# Designing a minibinder against a Paracoccaceae ADP-ribose pyrophosphatase

The target was an ADP-ribose pyrophosphatase from Paracoccaceae, possibly a single domain of the protein.

Target sequence: MAALEVSGRDDPRLDDPALLALILGPGGTGGAARLAFWQAATLGQAAPDPALERRLAGDILALMGRYPADRLAQLRGPMLSRAASALRADRRAANGPLDGAVEVSEWAHPFRGFFAVEVADLRHRRFAGGMTGPIRREMFVATDAVTVLPYDPLRDRVLLVEQFRAGPLARGEARPWLIEAVAGRIDAGETPEQAARREAAEEAGIALGALIPVADYYPSPGAMTEYLYSYVALADLPEGTGGLHGLESEGEDIRTHVIPFDQAMRWMAEGRLANAPLILSLFWLARERERLRGTARGL

The starting binder was a helical miniprotein of 83 residues: GFEFDIDDLIFLLDVLMKKARTEEEARRLIEKFARQLKGLIRIYAVLNGLTDEEEEREYQKNLKTYKKEARRLYREMRRRNGL

Folding the sequences together gives this model.
């Protein structure tokens, strides 16, 4: 215990006793090695807030012995975003009367890159009562994301984006480009609304007015952690809006389409749209469009 | 009805200005979103039934605030980049 505090006196993050306890581990055994690993993996950089720091520290220490600290330091961005996702999930989980229904015996990390693959050995409560036998689940670990469908209620036009997608390529599509809503991952420290505004500026060069929630949801909960926050946003989409966008440093190459709402609905009916958040948002907009356009002028 | 909050536009500008490395990049961002402000105020005005005169007053009020905050953010960008 005393030897560990020499290094901690120079690291102000350790003034948080919950973080220190997490790093030292039960009983403090191996705590010096855990502290050194965590310090090396974070390069002394503080997370945006204490809860995020603590969650990130737990995630880092779970990888001790599998990945070198300098590798995890290179993955700080994705790991912070994953930690932020987990904190948002904690807030959601308070809805049901049942608890303690899942027992996890092992959690493995066979791959950690920009995304991750994780494997859990678990048992869970059955609807008929009792627990399952042992189950192994392989999970694709992504962060949370936003989608935004910009809508101009005066001109009745939507903005869509087009980009290459690795999923369609891996599925074997000959032309793996999709037409989608504006989309992007929520950076650590952002709210979903802040991410939506940033992504629209980066992907389409536009500022958004009011953001209107469509839904927040799991697009594919059978194997994926991804959680989406989908919006329709009021936007000014005059003729000439759009073009080529994207962050070249991130390999993004994006073309925008500013088209009448009816044209987007025809594309959907013709099977030309295969992006679930876009399809969801277009159906939402079809229901709400009259209301959004029917604003009273002072008569 | 539709609400408009200039602080959302200022927040966006702040985020993007932190990524700007040159005075030219910063000026392009400021000009770009100043132009888009007019369109957003137009939507706000129509959806809330404002007269043309009321719309112009709202635009000029928000533009004044935008310019003030844009100058502040520009000075901060220069300081961050040693300009």
């Amino acid at each position: 215990m005393a030897a560990l505090e020499v290094s901690g006196r120079d690291d102000p993050r350790l003034d948080d006793p919950a973080l220190l306890a997490l790093i030292l581990g039960p009983g403090g055994t191996g705590g010096a090695a855990r502290l050194a690993f965590w310090q090396a993996a974070t390069l002394g950089q503080a997370a945006p807030d204490p809860a995020l720091e603590r969650r990130l520290a737990g995630d880092i220490l779970a990888l001790m012995g599998r990945y070198p600290a300098d590798r995890l330091a290179q993955l700080r961005g994705p790991m912070l975003s994953r930690a932020a996702s987990a904190l948002r999930a904690d807030r959601r989980a308070a809805n049901g009367p049942l608890d303690g229904a899942v027992e996890v015996s092992e959690w493995a990390h066979p791959f950690r890159g920009f995304f991750a693959v994780e494997v859990a050995d678990l048992r869970h409560r059955r609807f008929a009562g009792g627990m399952t036998g042992p189950i192994r689940r392989e999970m694709f670990v992504a962060t949370d994301a936003v989608t935004v469908l910009p809508y101009d209620p005066l001109r009745d036009r939507v903005l869509l984006v087009e980009q290459f997608r690795a999923g369609p390529l891996a599925r074997g599509e000959a032309r793996p480009w999709l037409i989608e809503a504006v989309a992007g991952r929520i950076d650590a420290g952002e709210t979903p609304e802040q991410a939506a505004r940033r992504e629209a500026a980066e992907e389409a060069g536009i500022a958004l007015g009011a953001l209107i929630p469509v839904a927040d949801y799991y697009p594919s909960p059978g194997a994926m952690t991804e959680y989406l926050y989908s919006y329709v946003a009021l936007a000014d989409l005059p003729e000439g809006t759009g073009g080529l966008h994207g962050l070249e440093s991130e390999g993004e190459d994006i073309r925008t389409h500013v088209i009448p709402f009816d044209q987007a609905m025809r594309w959907m009916a013709e099977g030309r749209l295969a992006n679930a958040p876009l399809i969801l948002s277009l159906f939402w907009l079809a229901r709400e469009r009259e209301r959004l356009r029917g604003t009273a002028r002072g008569l | 009805g539709f609400e408009f909050d200039i602080d959302d536009l200022i927040f966006l500008l702040d985020v993007l200005m932190k990524k700007a490395r040159t005075e030219e990049e910063a000026r392009r961002l400021i000009e770009k979103f100043a132009r888009q402000l007019k369109g957003l105020i137009r939507i706000y005005a129509v959806l809330n039934g404002l007269t043309d005169e009321e719309e112009e007053r709202e635009y000029q009020k928000n533009l004044k605030t935008y310019k003030k905050e844009a100058r502040r953010l520009y000075r901060e960008m220069r300081r961050r980049n040693g300009l």

The site on the target included a helix running through Gln194 to Glu202, the following loop from Gly205 to Leu208, and strands carrying Ala210, Ile212 and Leu234. Pro153, Leu154, Ala235 and Asp236 lay in other loops, and Arg291 to Ala296 in another helix. Below, residues numbered above 150 belong to the target and all others to the binder.

All structures and binding outcomes here were computed, not measured. Each mutant was compared with the parent sequence, meaning the best design up to that point.

1. The first mutant changed glutamate 3 to isoleucine and leucine 40 to tyrosine. Glu3, in the binder's opening loop, had only grazed the target's Ala210, while Leu40, in helix 2, had rested on Ala207 and Leu208. Predicted affinity decreased sharply, and both mutations were discarded. The binder could not be placed reliably on the target. A bulky tyrosine may not have fitted against the loop, though the two effects could not be separated.

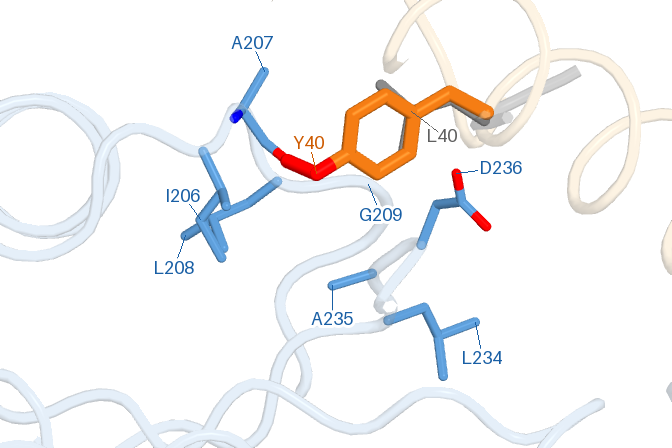
Leucine 40 to tyrosine near target residues Ala207, Leu208 and Ala235, with the old side chain gray, the new one orange and the target blue. Here and below, any dashes link polar atoms that lie close in one sampled model; only those that persist from model to model count as bonds in the text.

2. Next came leucine 12 to phenylalanine, in helix 1, where the leucine had lain against Ala201 and Ala207. This mutant came out behind in the prediction and was dropped. The ring added contacts with Arg197 and Leu208, but the binder's Leu40 lost Ala207 and Ile43 lost Ala235. The extra bulk may have nudged helix 2 out of position.

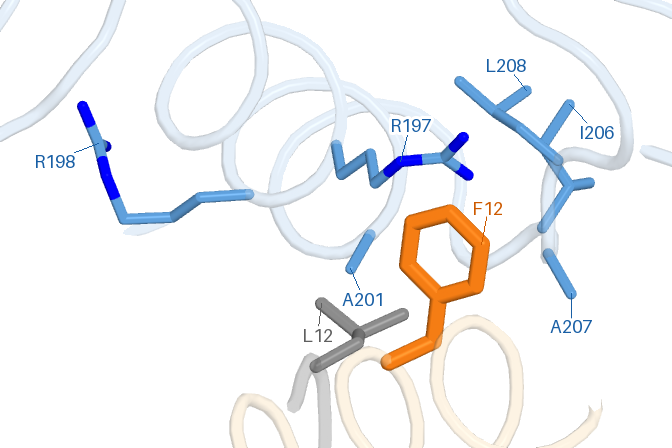
Leucine 12 to phenylalanine among the target's Arg197, Ala201, Ala207 and Leu208.

3. Changing aspartate 14 to glutamate lengthened a helix 1 side chain that had no lasting contact with the target. Predicted affinity was essentially unchanged, so the parent sequence stayed. The glutamate kept the same charge and did not engage the target either.

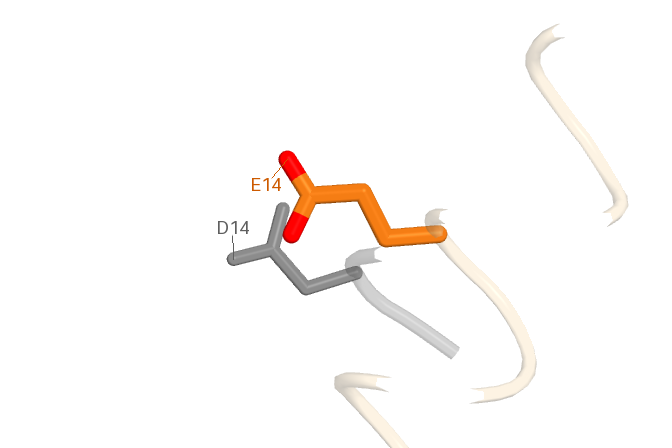
Aspartate 14 to glutamate, with no target residue near enough to show.

4. Leucine 9 to glutamate put a charge on a helix 1 residue that had only brushed Ala207. The mutant came out level in the prediction and was not kept. Glu9 brushed the same alanine, probably remaining exposed enough for water to accommodate its charge.

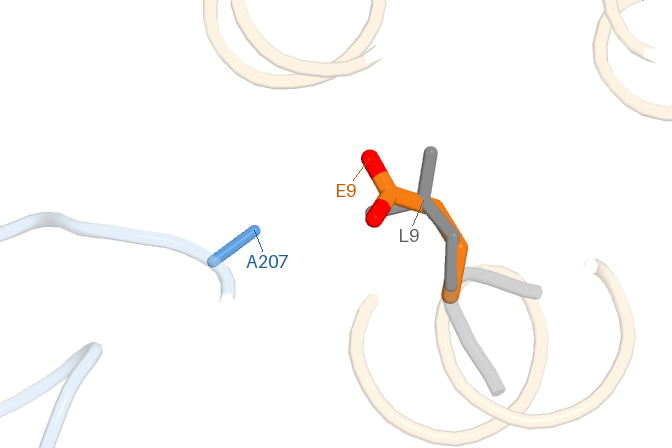
Leucine 9 to glutamate beside the target's Ala207.

5. Arginine 35 to proline altered a helix 2 residue that had stayed clear of the target. Predicted affinity increased, and this mutant became the parent sequence. Pro35 also stayed clear, but the binder's Phe33 gained a contact with Ile206. Proline restricts the backbone and often bends helices, so it may have adjusted how helix 2 met the loop; the contacts alone did not settle this.

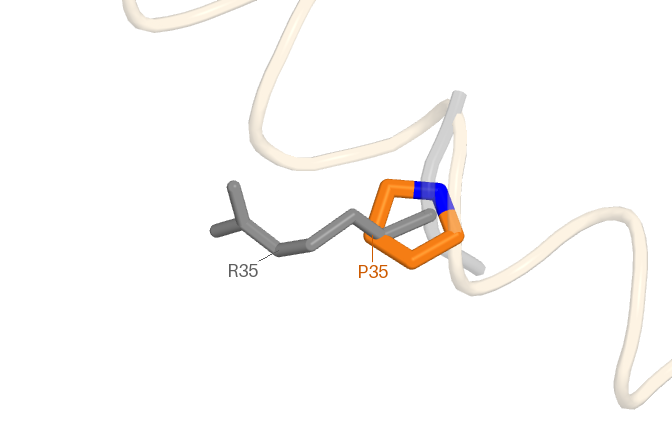
Arginine 35 to proline, with no target residue within drawing distance.

6. This mutant combined aspartate 8 to tyrosine with isoleucine 43 to tyrosine. Asp8, in helix 1, had formed a salt bridge with Arg197, and Ile43, in helix 2, had nestled among Pro153, Leu154, Leu234, Ala235 and Asp236. Predicted affinity was far lower, and neither mutation was retained. No dependable bound arrangement emerged. Crowding at the enclosed position 43 was a plausible cause, but neither tyrosine was tested alone.

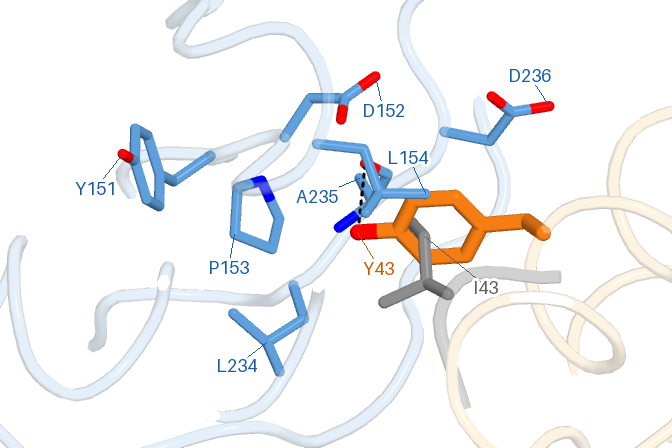
Isoleucine 43 to tyrosine amid the target's Pro153, Leu154, Leu234, Ala235 and Asp236.

7. Arginine 42 to glutamine was paired with leucine 47 to histidine, both in helix 2. Arg42 had lightly touched Leu154, and Leu47 had skimmed Leu234 and Leu292. The pair came out behind in the prediction and was set aside. Gln42 settled against Leu154, His47 made only glancing contacts, and the binder's Ile43 lost Asp236. Polar histidine may have suited its hydrophobic surroundings poorly, although either mutation could have been responsible.

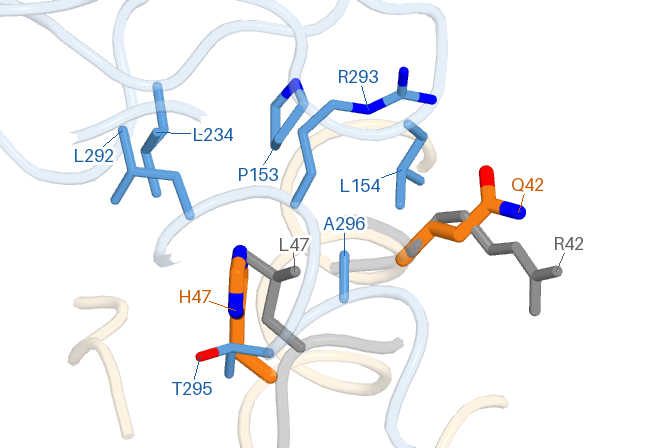
Leucine 47 to histidine and arginine 42 to glutamine, with the target's Pro153, Leu154, Leu234 and Leu292.

8. Phenylalanine 2 to tyrosine was tried with leucine 40 to phenylalanine. Phe2, in the opening loop, had covered Ile212, Leu234 and Leu292, while Leu40 had sat on Ala207 and Leu208. Predicted affinity decreased greatly, leaving the parent sequence in place. Both new residues kept those contacts, with Tyr2 adding Ala210 and Phe40 adding Gly209, so the contacts did not explain the loss. Suspicion fell on position 40, since the first mutant had also carried a ring there.

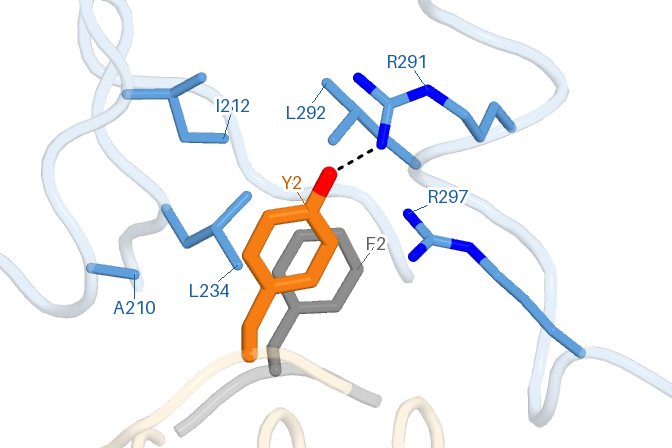
Phenylalanine 2 to tyrosine near the target's Ala210, Ile212, Leu234 and Leu292.

9. The next pair was leucine 12 to glutamine and methionine 77 to phenylalanine. Leu12 had leaned on Ala201 and Ala207, whereas Met77, in helix 3, had not engaged the target. This mutant came out far ahead in the prediction, and both mutations entered the parent sequence. Gln12 kept the alanine contacts and hydrogen-bonded to the backbone of Arg197, Ile206 and Leu208, while the binder's Phe11 gained Arg197 and Arg198. Phe77 remained off the interface. Glutamine's amide can both donate and accept hydrogen bonds, making it the likelier source of the gain, though it was not isolated here.

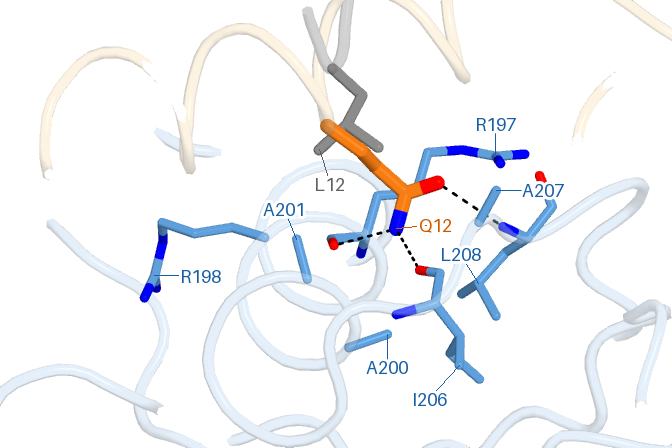
Leucine 12 to glutamine among the target's Arg197, Ala201, Ile206, Ala207 and Leu208.

10. Phenylalanine 2 to tyrosine was then made alone, with Phe2 now lying across Ala210, Ile212, Leu234 and Leu292. Predicted affinity held about steady, and phenylalanine stayed. Tyr2 preserved those contacts and added a hydrogen bond to Arg291, perhaps too exposed to water to matter. This tolerance pointed to Phe40 as the problem in mutant 8, although the parent sequence had since changed.

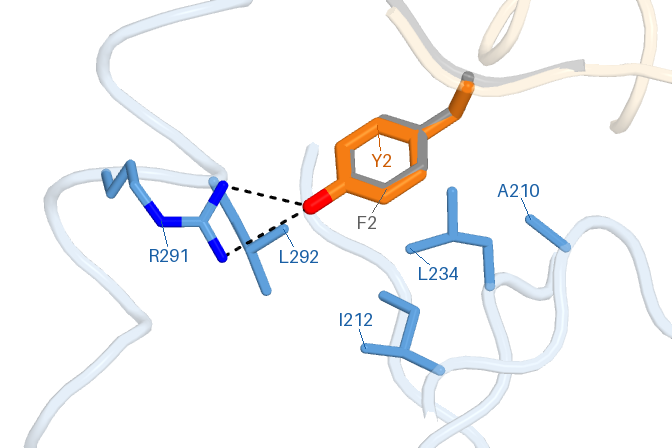
Phenylalanine 2 to tyrosine with the target's Ala210, Ile212, Leu234, Arg291 and Leu292.

11. Glutamine 12 to methionine replaced the residue hydrogen-bonded to the backbone of Arg197, Ile206 and Leu208. Predicted affinity was much lower, so glutamine remained. Met12 touched only Ala201 and Ala207, the binder's Phe11 lost both arginines, and Lys19 came close to the like-charged Arg198. Methionine is similar in size to glutamine but, like leucine and phenylalanine, lacks its amide. Hydrogen bonding therefore seemed to be what this position rewarded.

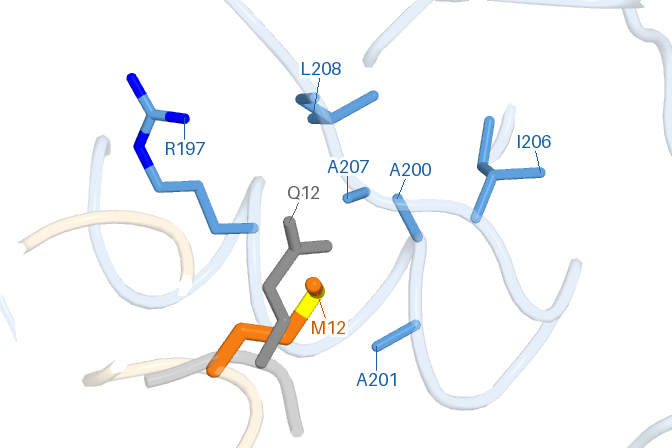
Glutamine 12 to methionine beside the target's Arg197, Ala201, Ile206 and Leu208.

12. Glutamate 3 to aspartate shortened a loop side chain that had just reached Ala210. The prediction showed no real difference, and the mutation was not adopted. Asp3 kept the same charge and faint contact, as might be expected at the edge of an interface.

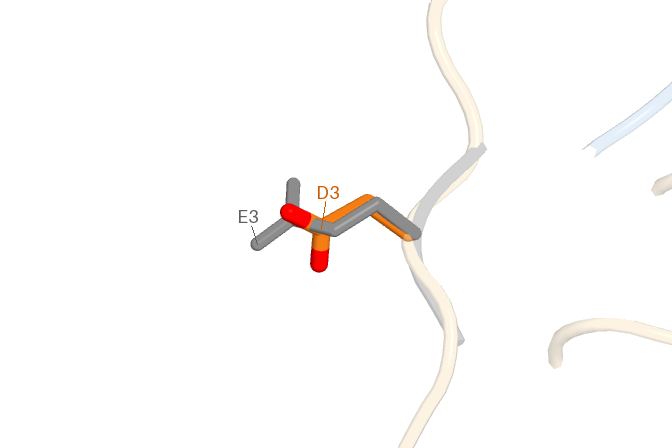
Glutamate 3 to aspartate, with no target residue close enough to appear.

13. Leucine 40 to lysine changed a residue by then seated against Ala207, Leu208, Gly209 and Ala235. The mutant finished far behind in the prediction and was rejected. Lys40 hydrogen-bonded to the backbone of Leu208 but lost the other contacts and brought its positive charge near Arg197. Lost hydrophobic contact and charge repulsion probably outweighed the new bond. Together with the aromatic mutants, this suggested a need for a compact, nonpolar side chain.

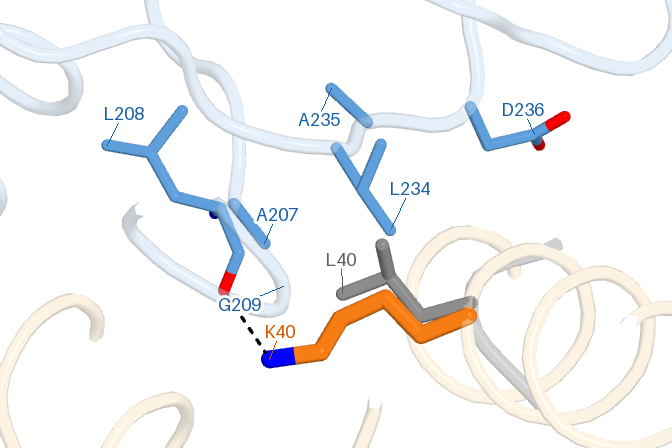
Leucine 40 to lysine against the target's Ala207, Leu208, Gly209 and Ala235.

14. Tyrosine 44 to phenylalanine removed a hydroxyl from a helix 2 residue with no persistent target contact. Predicted affinity hardly moved, and tyrosine was retained. Phe44 likewise stayed off the target, so the hydroxyl appeared dispensable.

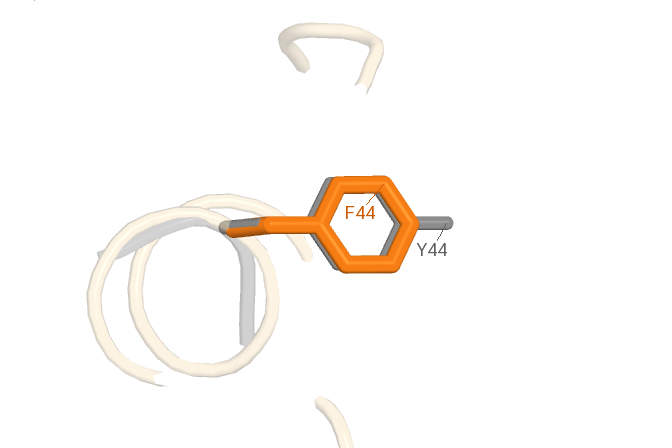
Tyrosine 44 to phenylalanine, with no target residue nearby to draw.

15. Glutamine 36 to leucine altered a helix 2 residue that had hydrogen-bonded to the backbone of Gly205 and Ala207 and lain against Ile206 and Ala207. Predicted affinity decreased steeply, and the parent sequence stood. Leu36 touched only Ala207, while the binder's Leu9 and Phe33 lost that alanine and Leu40 lost Gly209. The glutamine had probably anchored the loop, helping its neighbors make their own contacts.

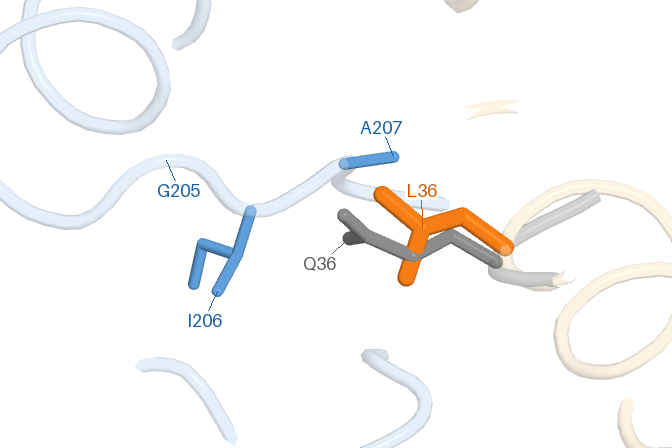
Glutamine 36 to leucine along the target's Gly205, Ile206 and Ala207.

16. Aspartate 8 to methionine was combined with phenylalanine 33 to tryptophan. Asp8 had paired with Arg197, and Phe33, in helix 2, had touched Ala207. The mutant came out about even in the prediction and was not carried forward. Met8 lay against Arg197 without a salt bridge, while Trp33 spread over Ala201, Gly205, Ile206 and Ala207. Either both mutations mattered little, or a gain offset a loss.

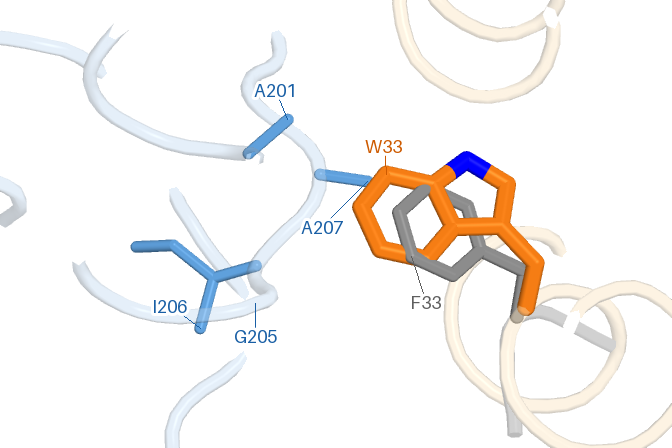
Phenylalanine 33 to tryptophan over the target's Ala201, Gly205, Ile206 and Ala207.

The best design overall was mutant 9, which carried leucine 12 to glutamine, arginine 35 to proline and methionine 77 to phenylalanine. Its predicted affinity was far higher than the starting binder's, and its interface was modelled with confidence.

Final sequence: GFEFDIDDLIFQLDVLMKKARTEEEARRLIEKFAPQLKGLIRIYAVLNGLTDEEEEREYQKNLKTYKKEARRLYREFRRRNGL

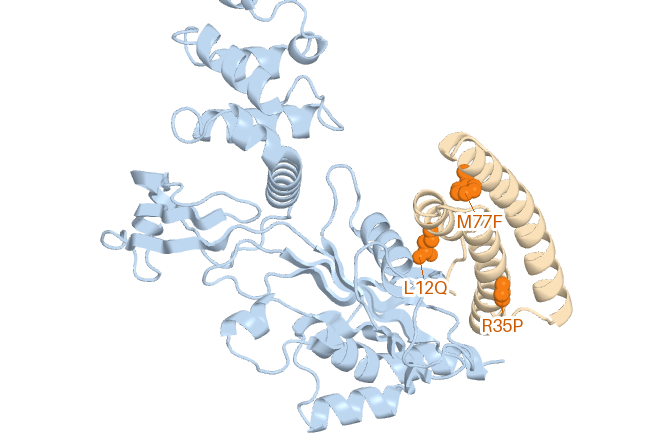
The whole final complex, with the target pale blue, the binder pale orange and side chains that differ from the start as orange spheres.

Above all, the predictions favored glutamines at binder positions 12 and 36, hydrogen-bonding to the target's backbone in and around the Gly205 to Leu208 loop. Around them they favored leucine at 40, phenylalanine or tyrosine at 2 over Ile212, Leu234 and Leu292, and proline over arginine at 35. Ile43 and Leu47 seemed worth keeping as aliphatic contacts, though each was changed only alongside another mutation. Phe11 lay against the target's Arg197 and Arg198, and salt bridges joined Asp8 to Arg197 and Lys19 to Glu202 and Glu250, but none of these was shown to be essential. The changes to avoid, according to the predictions, were a hydrophobic replacement for either glutamine, a positive charge or probably an aromatic ring at 40, and, less certainly, extra bulk at 43 or a polar side chain at 47.